The target is a DUF6362 domain-containing protein from Paracoccaceae, a mostly helical protein whose family name marks a domain of unknown function. The structures and outcomes described here are all computed by a structure prediction model; no assay has measured any of them, so whether any design really binds is unknown.

Target sequence: MNVWTPSLVEERLAEAAFVLKRLPEPRRQGYFSTWPAVLHSFGDKVGQEPKPMRVLPSPQAISRMEETLTWTACLEPVDGRIVWMKAHGERWKEICWSAGLHRSAAHQHWQFGLAVIALTLNKRRFNRNLSKQRVIELASGA

The site is a broad surface formed by several helices and the loops between them. Greasy residues such as Leu20, Ile62, Leu69, Trp84 and Met85 lie among charged ones: Glu66, Arg81 and, on a nearby loop, Glu90. Trp97, Ser98 and Ala99 form another edge. A binder here has to cover oily surface and also answer scattered charges.

The binder is a 64-residue miniprotein with two helices and a loop-like tail. At the start, the model gives it no pose reliable enough to read contacts from.

Starting binder: MSREERRRIRRKNRREALRYIKKLASYRARYRKGESSSSSLGSFLFIVTIILIMFLRPPLELDQ

Predicted structure:
Amino acid sequence: MNVWTPSLVEERLAEAAFVLKRLPEPRRQGYFSTWPAVLHSFGDKVGQEPKPMRVLPSPQAISRMEETLTWTACLEPVDGRIVWMKAHGERWKEICWSAGLHRSAAHQHWQFGLAVIALTLNKRRFNRNLSKQRVIELASGA
Amino acid sequence: MSREERRRIRRKNRREALRYIKKLASYRARYRKGESSSSSLGSFLFIVTIILIMFLRPPLELDQ
Repeated sequence: MNVWTPSLVEERLAEAAFVLKRLPEPRRQGYFSTWPAVLHSFGDKVGQEPKPMRVLPSPQAISRMEETLTWTACLEPVDGRIVWMKAHGERWKEICWSAGLHRSAAHQHWQFGLAVIALTLNKRRFNRNLSKQRVIELASGA
Repeated sequence: MSREERRRIRRKNRREALRYIKKLASYRARYRKGESSSSSLGSFLFIVTIILIMFLRPPLELDQ
């Protein structure tokens, strides 16, 4: 039974990229260590104005993101890079430059990468000699 | 694409990968302190390896 489609894989990868972007920066230099952080947490948190910081991802969202990242392990390096860059929101111009491919080739690698992930998640094996287009068709419900 | 342009993009990607790894490590250190650290550390190192492979591995087959 095909549970995963290339579209579902794409959605999960975009979600993973979104969660990764929302992780707090390792150092927040806008407030110095001498700044009274205790006063911020004590006096002004309850009933306060909208905070400029984003809500941190839940532990479940982090685990889901980490699982999704492991899916790219089944891809050739170039395919994984393209799939990730697209999910991360990079423009096709930048993706093509990073991969050393023209746009039509990069787009096909992207579709192929999604297809390979979907087939792998559905525990389906496929002939490695098939064209990229044929693999894309298989993953889409062929 | 020139070889010099690909090297510049690869250096940019390395910096970005390290940034994401640091963000994830910082999050885990803050919010998973006192957890079963051996199991959590193993999964973290696997994820770090995946991020490094996606960002740092050169596309040598595409230079040709």

The first design carries two edits on helix 1, Tyr20 to Arg and Leu24 to Asp. Computed binding goes down, and the starting binder remains the best design so far. Neither version has a trustworthy pose, so no contact explains the drop. Exchanging an oily leucine for a charged aspartate could plausibly cost packing, but the two edits cannot be separated.

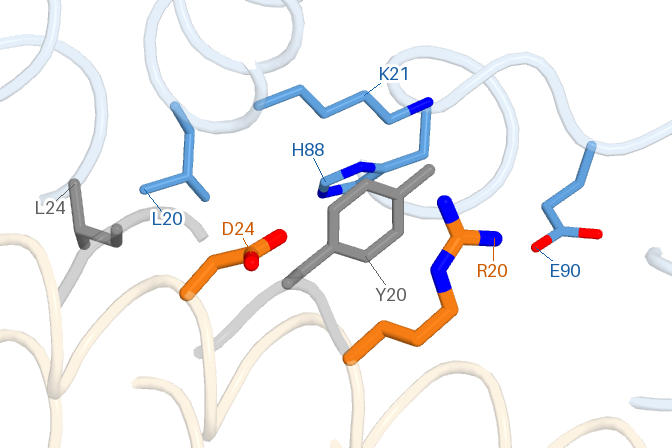
Tyr20 to Arg and Leu24 to Asp, with the old side chains in gray, the new ones in orange and the target's Leu20, Lys21, His88 and Glu90 in blue. Here and below, any dashes link polar atoms that lie close in one sampled model; some don't hold up in repeat predictions, and the text doesn't count them.

The next design changes Arg30, also on helix 1, to Gln. The calculation sees no real difference, and the starting binder stays in place. The edit removes a positive charge but keeps a polar side chain. With no reliable pose before or after, there is nothing further to read from it.

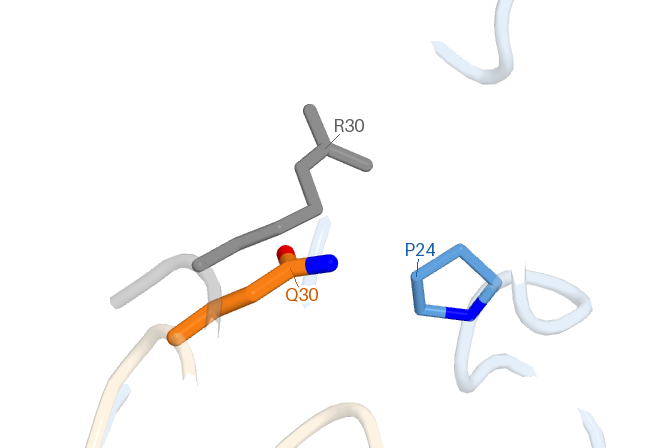
Arg30 to Gln on the binder, near the target's Pro24.

Another design combines Glu16 to Arg on helix 1 with Ile53 to Arg on helix 2. It is favored by the calculation and becomes the best design so far. The pose can now be read: Arg16 lies against the target's His88 and forms a salt bridge with Glu90, while the side chain of Arg53 hydrogen-bonds to the backbone of Ala73 and Leu75. A likely reason is charge, since an arginine attracts Glu90 where the old glutamate would repel it. The two edits arrive together, so the predicted gain belongs to the pair.

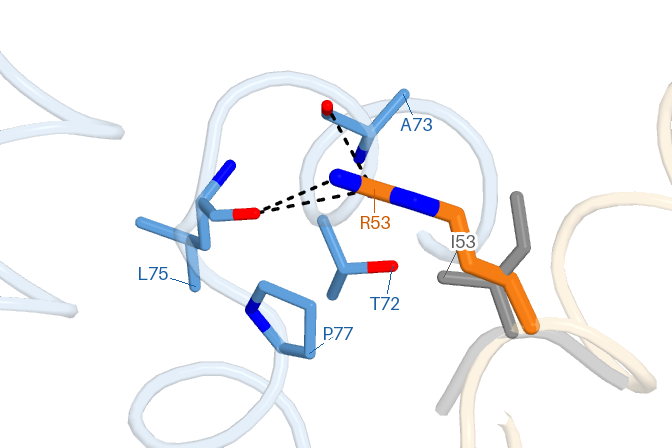
Ile53 to Arg on the binder's second helix, with the target's Thr72, Ala73, Leu75 and Pro77.

Built on that binder, the next design has Arg30 to His and Tyr31 to Gly. Computed binding is essentially unchanged, and the edits are not carried forward. Residue 30 has no steady partner as either arginine or histidine. Tyr31 had rested on the target's Leu56, a contact glycine gives up, and two neighbors also lose theirs: Tyr27 with Leu23, and Arg32 with Glu66. Because the prediction hardly moves, these contacts probably contribute little to it.

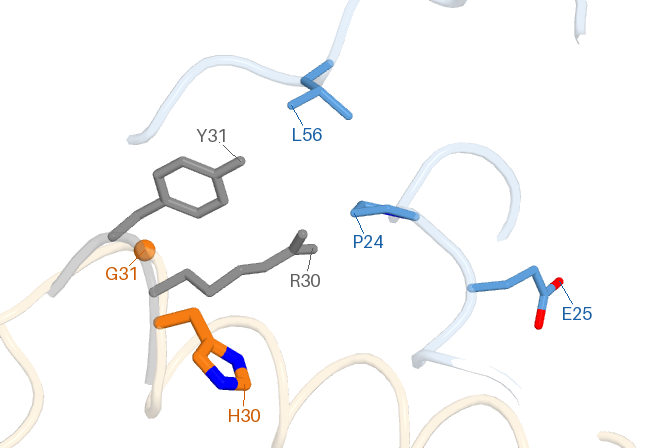
Arg30 to His and Tyr31 to Gly on the binder, with the target's Pro24, Glu25 and Leu56.

Lys23 to Leu on helix 1 and Glu61 to Asp in the tail come next. The predicted loss is large, the reliable pose disappears, and the best design so far stands. Before the edits, the side chain of Lys23 hydrogen-bonded to the backbone of the target's Leu20, Lys21 and Leu23 and lay along Leu23, Pro24 and Glu25, while Glu61 formed a salt bridge with Arg81. Leucine cannot make those hydrogen bonds, whereas aspartate keeps the negative charge. That makes residue 23 the likelier trouble, but this design alone cannot settle it.

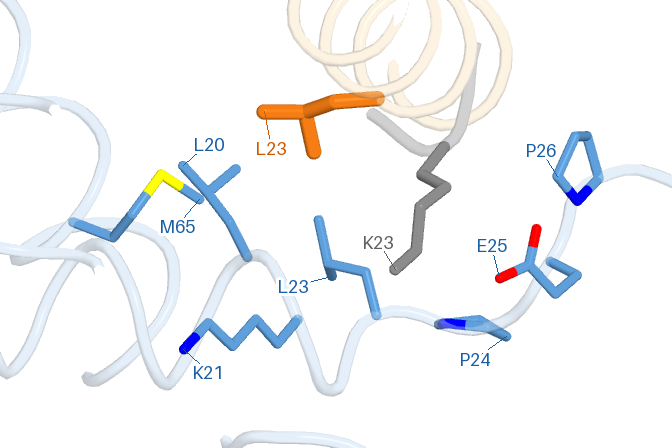
Lys23 to Leu on the binder, with the target's Leu20, Lys21, Leu23, Pro24, Glu25, Pro26 and Met65.

A single edit follows, Lys12 to Leu on helix 1. Computed binding falls, and lysine stays. Lys12 had formed salt bridges with the target's Glu90 and Glu94; Leu12 finds no steady partner. Nearby, Ile9 comes away from Glu94 and Arg16 from His88, though Arg32 picks up a hydrogen bond to Ser63. The probable reason is simple: leucine has no charge to offer an acidic patch.

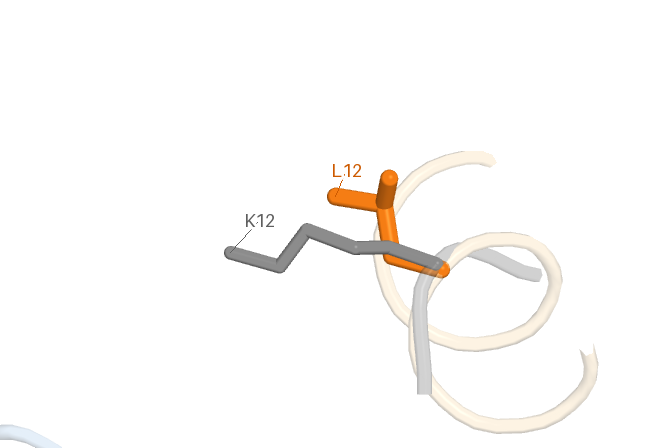
Lys12 to Leu on the binder's first helix, at a position with no target residue close enough to be drawn.

Glu5 to Arg, near the start of helix 1, is also tested alone. The prediction stays level, and the edit is not kept. Glutamate and arginine both lie against the target's Trp97, despite their opposite charges. The shared contact fits the flat result and suggests that charge matters little here.

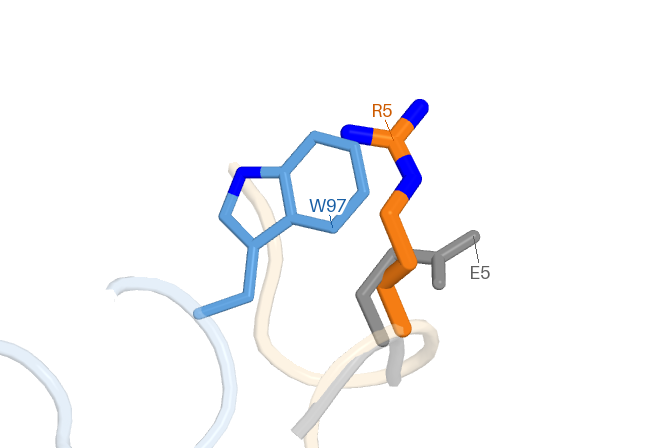
Glu5 to Arg on the binder, beside the target's Trp97.

The next design returns to residue 23 with Lys23 to Val and adds Arg53 to Trp on helix 2. It is strongly disfavored by the calculation, the pose is again lost, and the earlier binder remains the best design so far. At stake were the hydrogen bonds from Lys23 to the backbone of Leu20, Lys21 and Leu23, and those from Arg53 to the backbone of Ala73 and Leu75. Valine cannot replace the first set, and tryptophan is a poor stand-in for arginine in the second. Either change, or both, could be responsible.

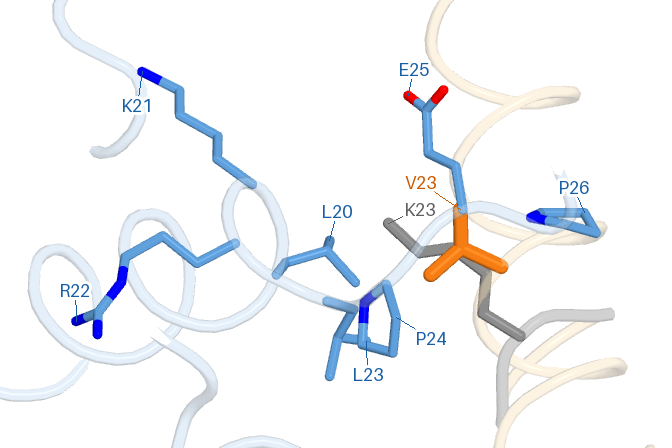
Lys23 to Val on the binder, with the target's Leu20, Lys21, Arg22, Leu23, Pro24, Glu25 and Pro26.

Glu5 to Leu and Tyr27 to Ile, both on helix 1, make up another design. Computed binding holds steady, and neither edit is adopted. Leu5 still covers Trp97. Tyr27 had packed on the target's Leu23 and Ile62; Ile27 packs on Pro24, Leu56 and Ile62. Tyr31 gains contacts with Pro57, Pro59 and Ile62, while Arg32 loses its salt bridge with Glu66. One oily contact seems to substitute for another, which may be why the total barely shifts.

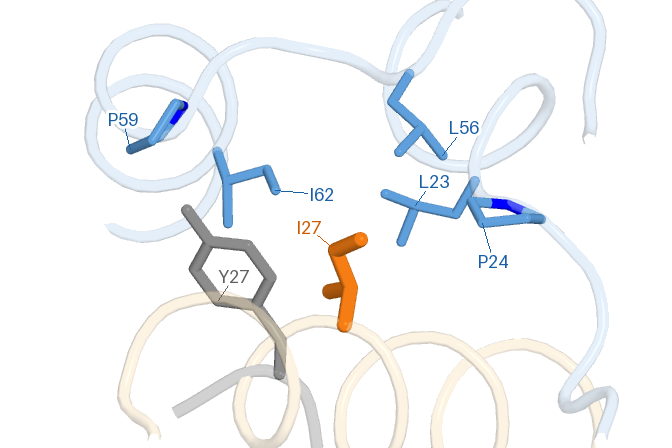
Tyr27 to Ile on the binder, with the target's Leu23, Pro24, Leu56, Pro59 and Ile62.

Leu18 to Phe and Tyr20 to Glu are then made together on helix 1. The prediction improves, and this becomes the best design so far. Phe18, like Leu18, has no steady target contact. Tyr20 had packed on Leu20 and His88 and hydrogen-bonded to His88; Glu20 keeps Leu20 and hydrogen-bonds to Trp84 instead. Around it, Asn13 gains a hydrogen bond to Ser98, Ile9 moves from Glu94 to Ser98, and Arg16 now hydrogen-bonds to His88, while Lys12 loses its salt bridge with Glu90. The new polar contacts may outweigh the lost ones, but the edits are not separated.

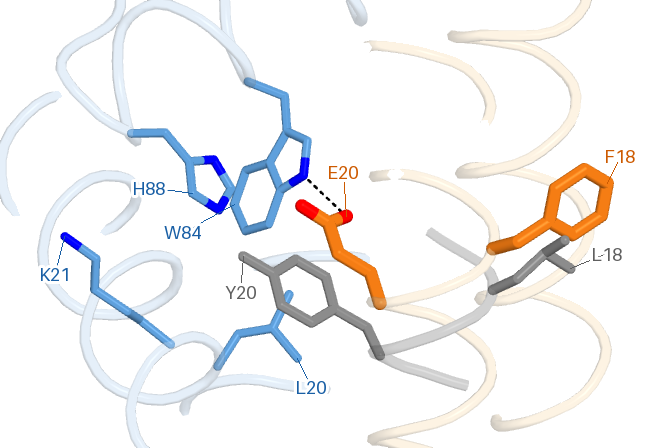
Leu18 to Phe and Tyr20 to Glu on the binder, with the target's Leu20, Lys21, Trp84 and His88.

On this new basis, a design pairs Arg16 to Tyr with Tyr27 to Phe. Computed binding drops, and both edits are left behind. Arg16 had hydrogen-bonded to His88 and formed a salt bridge with Glu90; Tyr16 only packs on His88. Phe27 keeps the old contacts with Leu23 and Ile62, and Arg32 regains its salt bridge with Glu66. The missing positive charge opposite Glu90 is the more visible cost, though the pairing leaves some doubt.

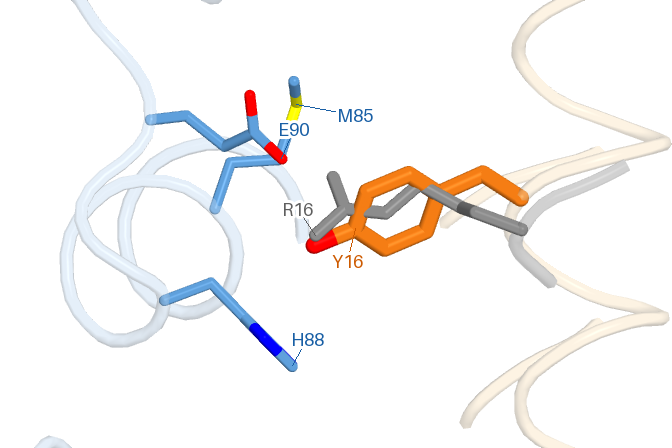
Arg16 to Tyr on the binder, with the target's Met85, His88 and Glu90.

Glu61 to Asp now appears by itself in the tail. It is favored by the calculation and carried forward. The contacts do not explain why: Glu61 had no steady partner in this binder, and Asp61 makes only a slight touch on the target's Gly100. The result does make this edit a less likely culprit in the earlier design that joined it to Lys23 to Leu, although the surrounding binder has changed since.

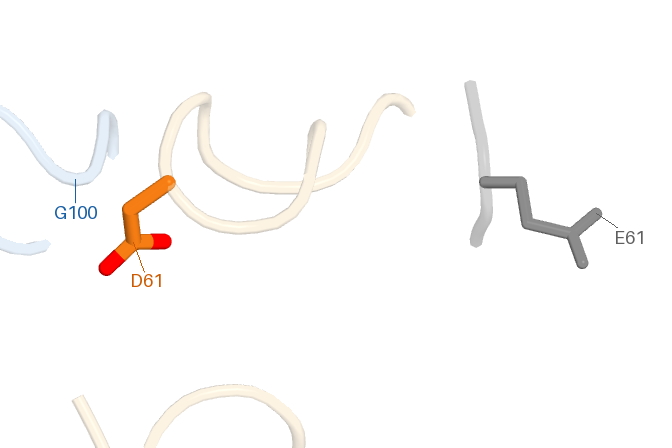
Glu61 to Asp in the binder's tail, near the target's Gly100.

Tyr27 to Phe returns, this time with Arg57 to Asp in the tail. The calculation gives a large predicted loss, and the best design so far is unchanged. Phe27 again keeps Leu23 and Ile62. Arg57 had packed on the target's Pro77 and made a hydrogen bond through its own backbone to Arg81; Asp57 retains only a faint touch on Arg81. Farther away, Arg16 loses His88, Glu20 loses Trp84 and Lys23 loses Leu20, while Met1 and Arg6 gain Trp97 and Ile9 gains Glu94. The losses at residue 57 are the clearest local change, but the edits came as a pair.

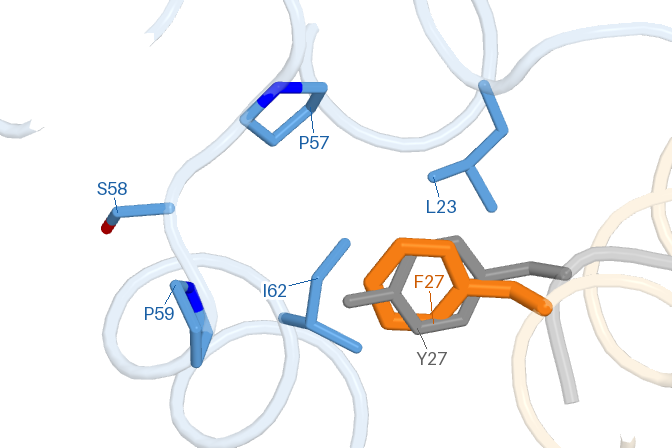
Tyr27 to Phe on the binder, with the target's Leu23, Pro57, Ser58, Pro59 and Ile62.

Two tail edits come next, Arg57 to Trp and Pro59 to Tyr. Computed binding again goes down sharply, and neither edit is kept. Trp57 still packs on Pro77 but lacks the backbone hydrogen bond to Arg81. Pro59 had packed on the target's Ala99, and Tyr59 finds nothing steady. The backbone hydrogen bond between Leu60 and Ala99 also goes, as does the contact of Ile51 with Leu69. Two bulky aromatics may disturb the tail's fit, though their shares cannot be divided.

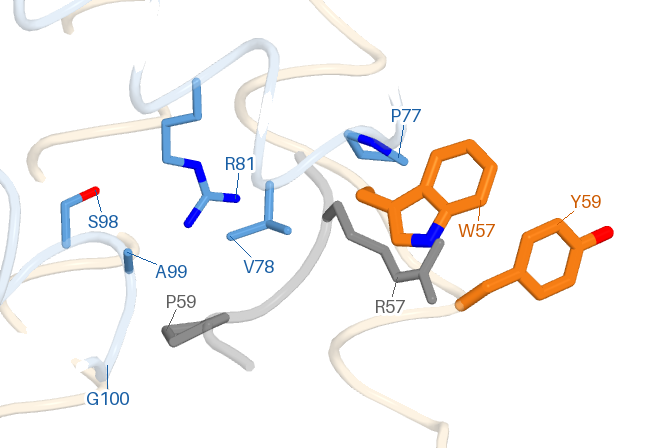
Arg57 to Trp and Pro59 to Tyr in the binder's tail, with the target's Pro77, Val78, Arg81, Ser98, Ala99 and Gly100.

A smaller change follows on helix 2, Phe55 to Tyr, which adds one hydroxyl. The predicted loss is nevertheless large, and phenylalanine stays. Phe55 had packed on the target's Arg81, Trp84 and Met85; Tyr55 hydrogen-bonds to Trp84 but packs on that residue alone. Elsewhere, Arg57 loses Pro77, Lys23 loses Leu20 and Arg16 loses its hydrogen bond to His88, while Lys12 regains Glu90. A polar group probably sits poorly in this largely oily contact.

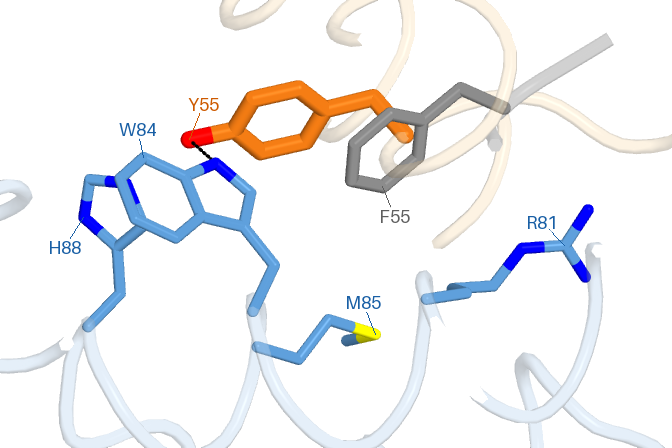
Phe55 to Tyr on the binder, with the target's Arg81, Trp84, Met85 and His88.

Arg57 to Thr is then tried alone. Computed binding goes up, and the edit is carried forward. Thr57 packs on Pro77 and also Val78, and it keeps the backbone hydrogen bond to Arg81 that both aspartate and tryptophan lacked. Asn13 gains a hydrogen bond to the backbone of Ser98, and Met54 packs on Thr72. A small side chain seems to suit this spot, perhaps because it allows the tail to stay close.

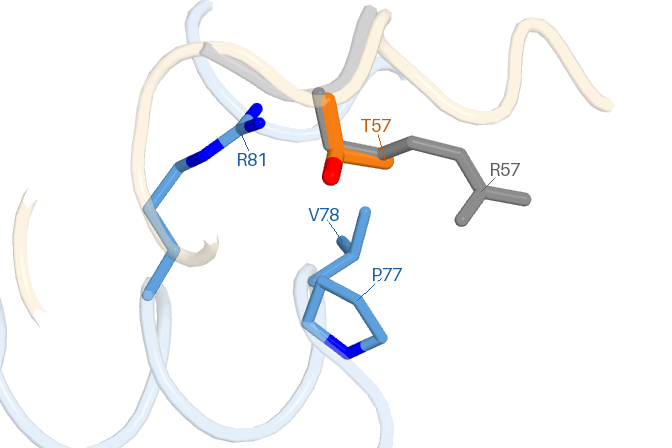
Arg57 to Thr in the binder's tail, with the target's Pro77, Val78 and Arg81.

That binder is the overall best, with a large predicted gain over the start and a confident predicted interface. It differs from the starting binder by Glu16 to Arg, Leu18 to Phe, Tyr20 to Glu, Ile53 to Arg, Arg57 to Thr and Glu61 to Asp.

Final binder: MSREERRRIRRKNRRRAFREIKKLASYRARYRKGESSSSSLGSFLFIVTIILRMFLTPPLDLDQ

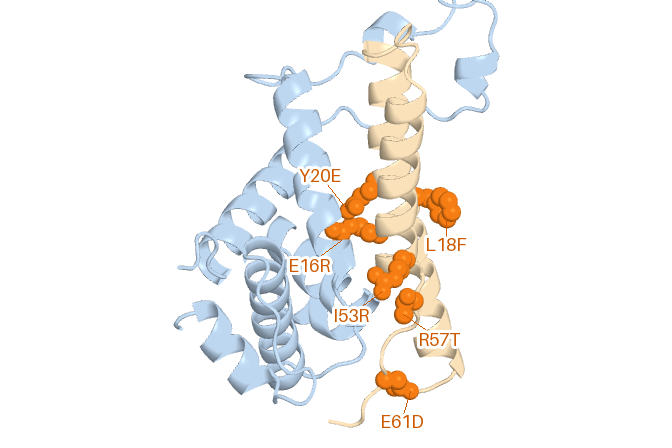
The whole final complex, with the target in pale blue, the binder in pale orange and the side chains that differ from the start as orange spheres.

What this target wants, as far as the predictions go, is an oily core with well-placed charges around it. On helix 2, Phe46, Ile47, Ile50, Ile51, Met54 and Phe55 cover the target's surface from Glu66 to Met85. Position 55 favors a purely oily aromatic, since even tyrosine is predicted to cost a lot.

On helix 1, the predictions favor positive side chains facing the target's acidic residues: lysine at 12, where leucine alone does worse, and arginine at 16, though its evidence comes from paired edits. Lysine at 23 looks important for reaching the target's backbone around Leu20, and both oily replacements went with a lost pose, but each had a companion edit. Glutamate at 20 and arginine at 53 also belong to favored pairs, so their separate worth is open.

In the tail, position 57 favors a small threonine that keeps the backbone bond to Arg81, and aspartate is favored at 61 for reasons the contacts do not show. Positions 5, 30 and 31 seem tolerant, so they are weak places to look for gains. The main things to avoid are oily side chains where a charge meets Glu90, polar groups in the contact around Trp84, and tail edits that break the backbone bond to Arg81.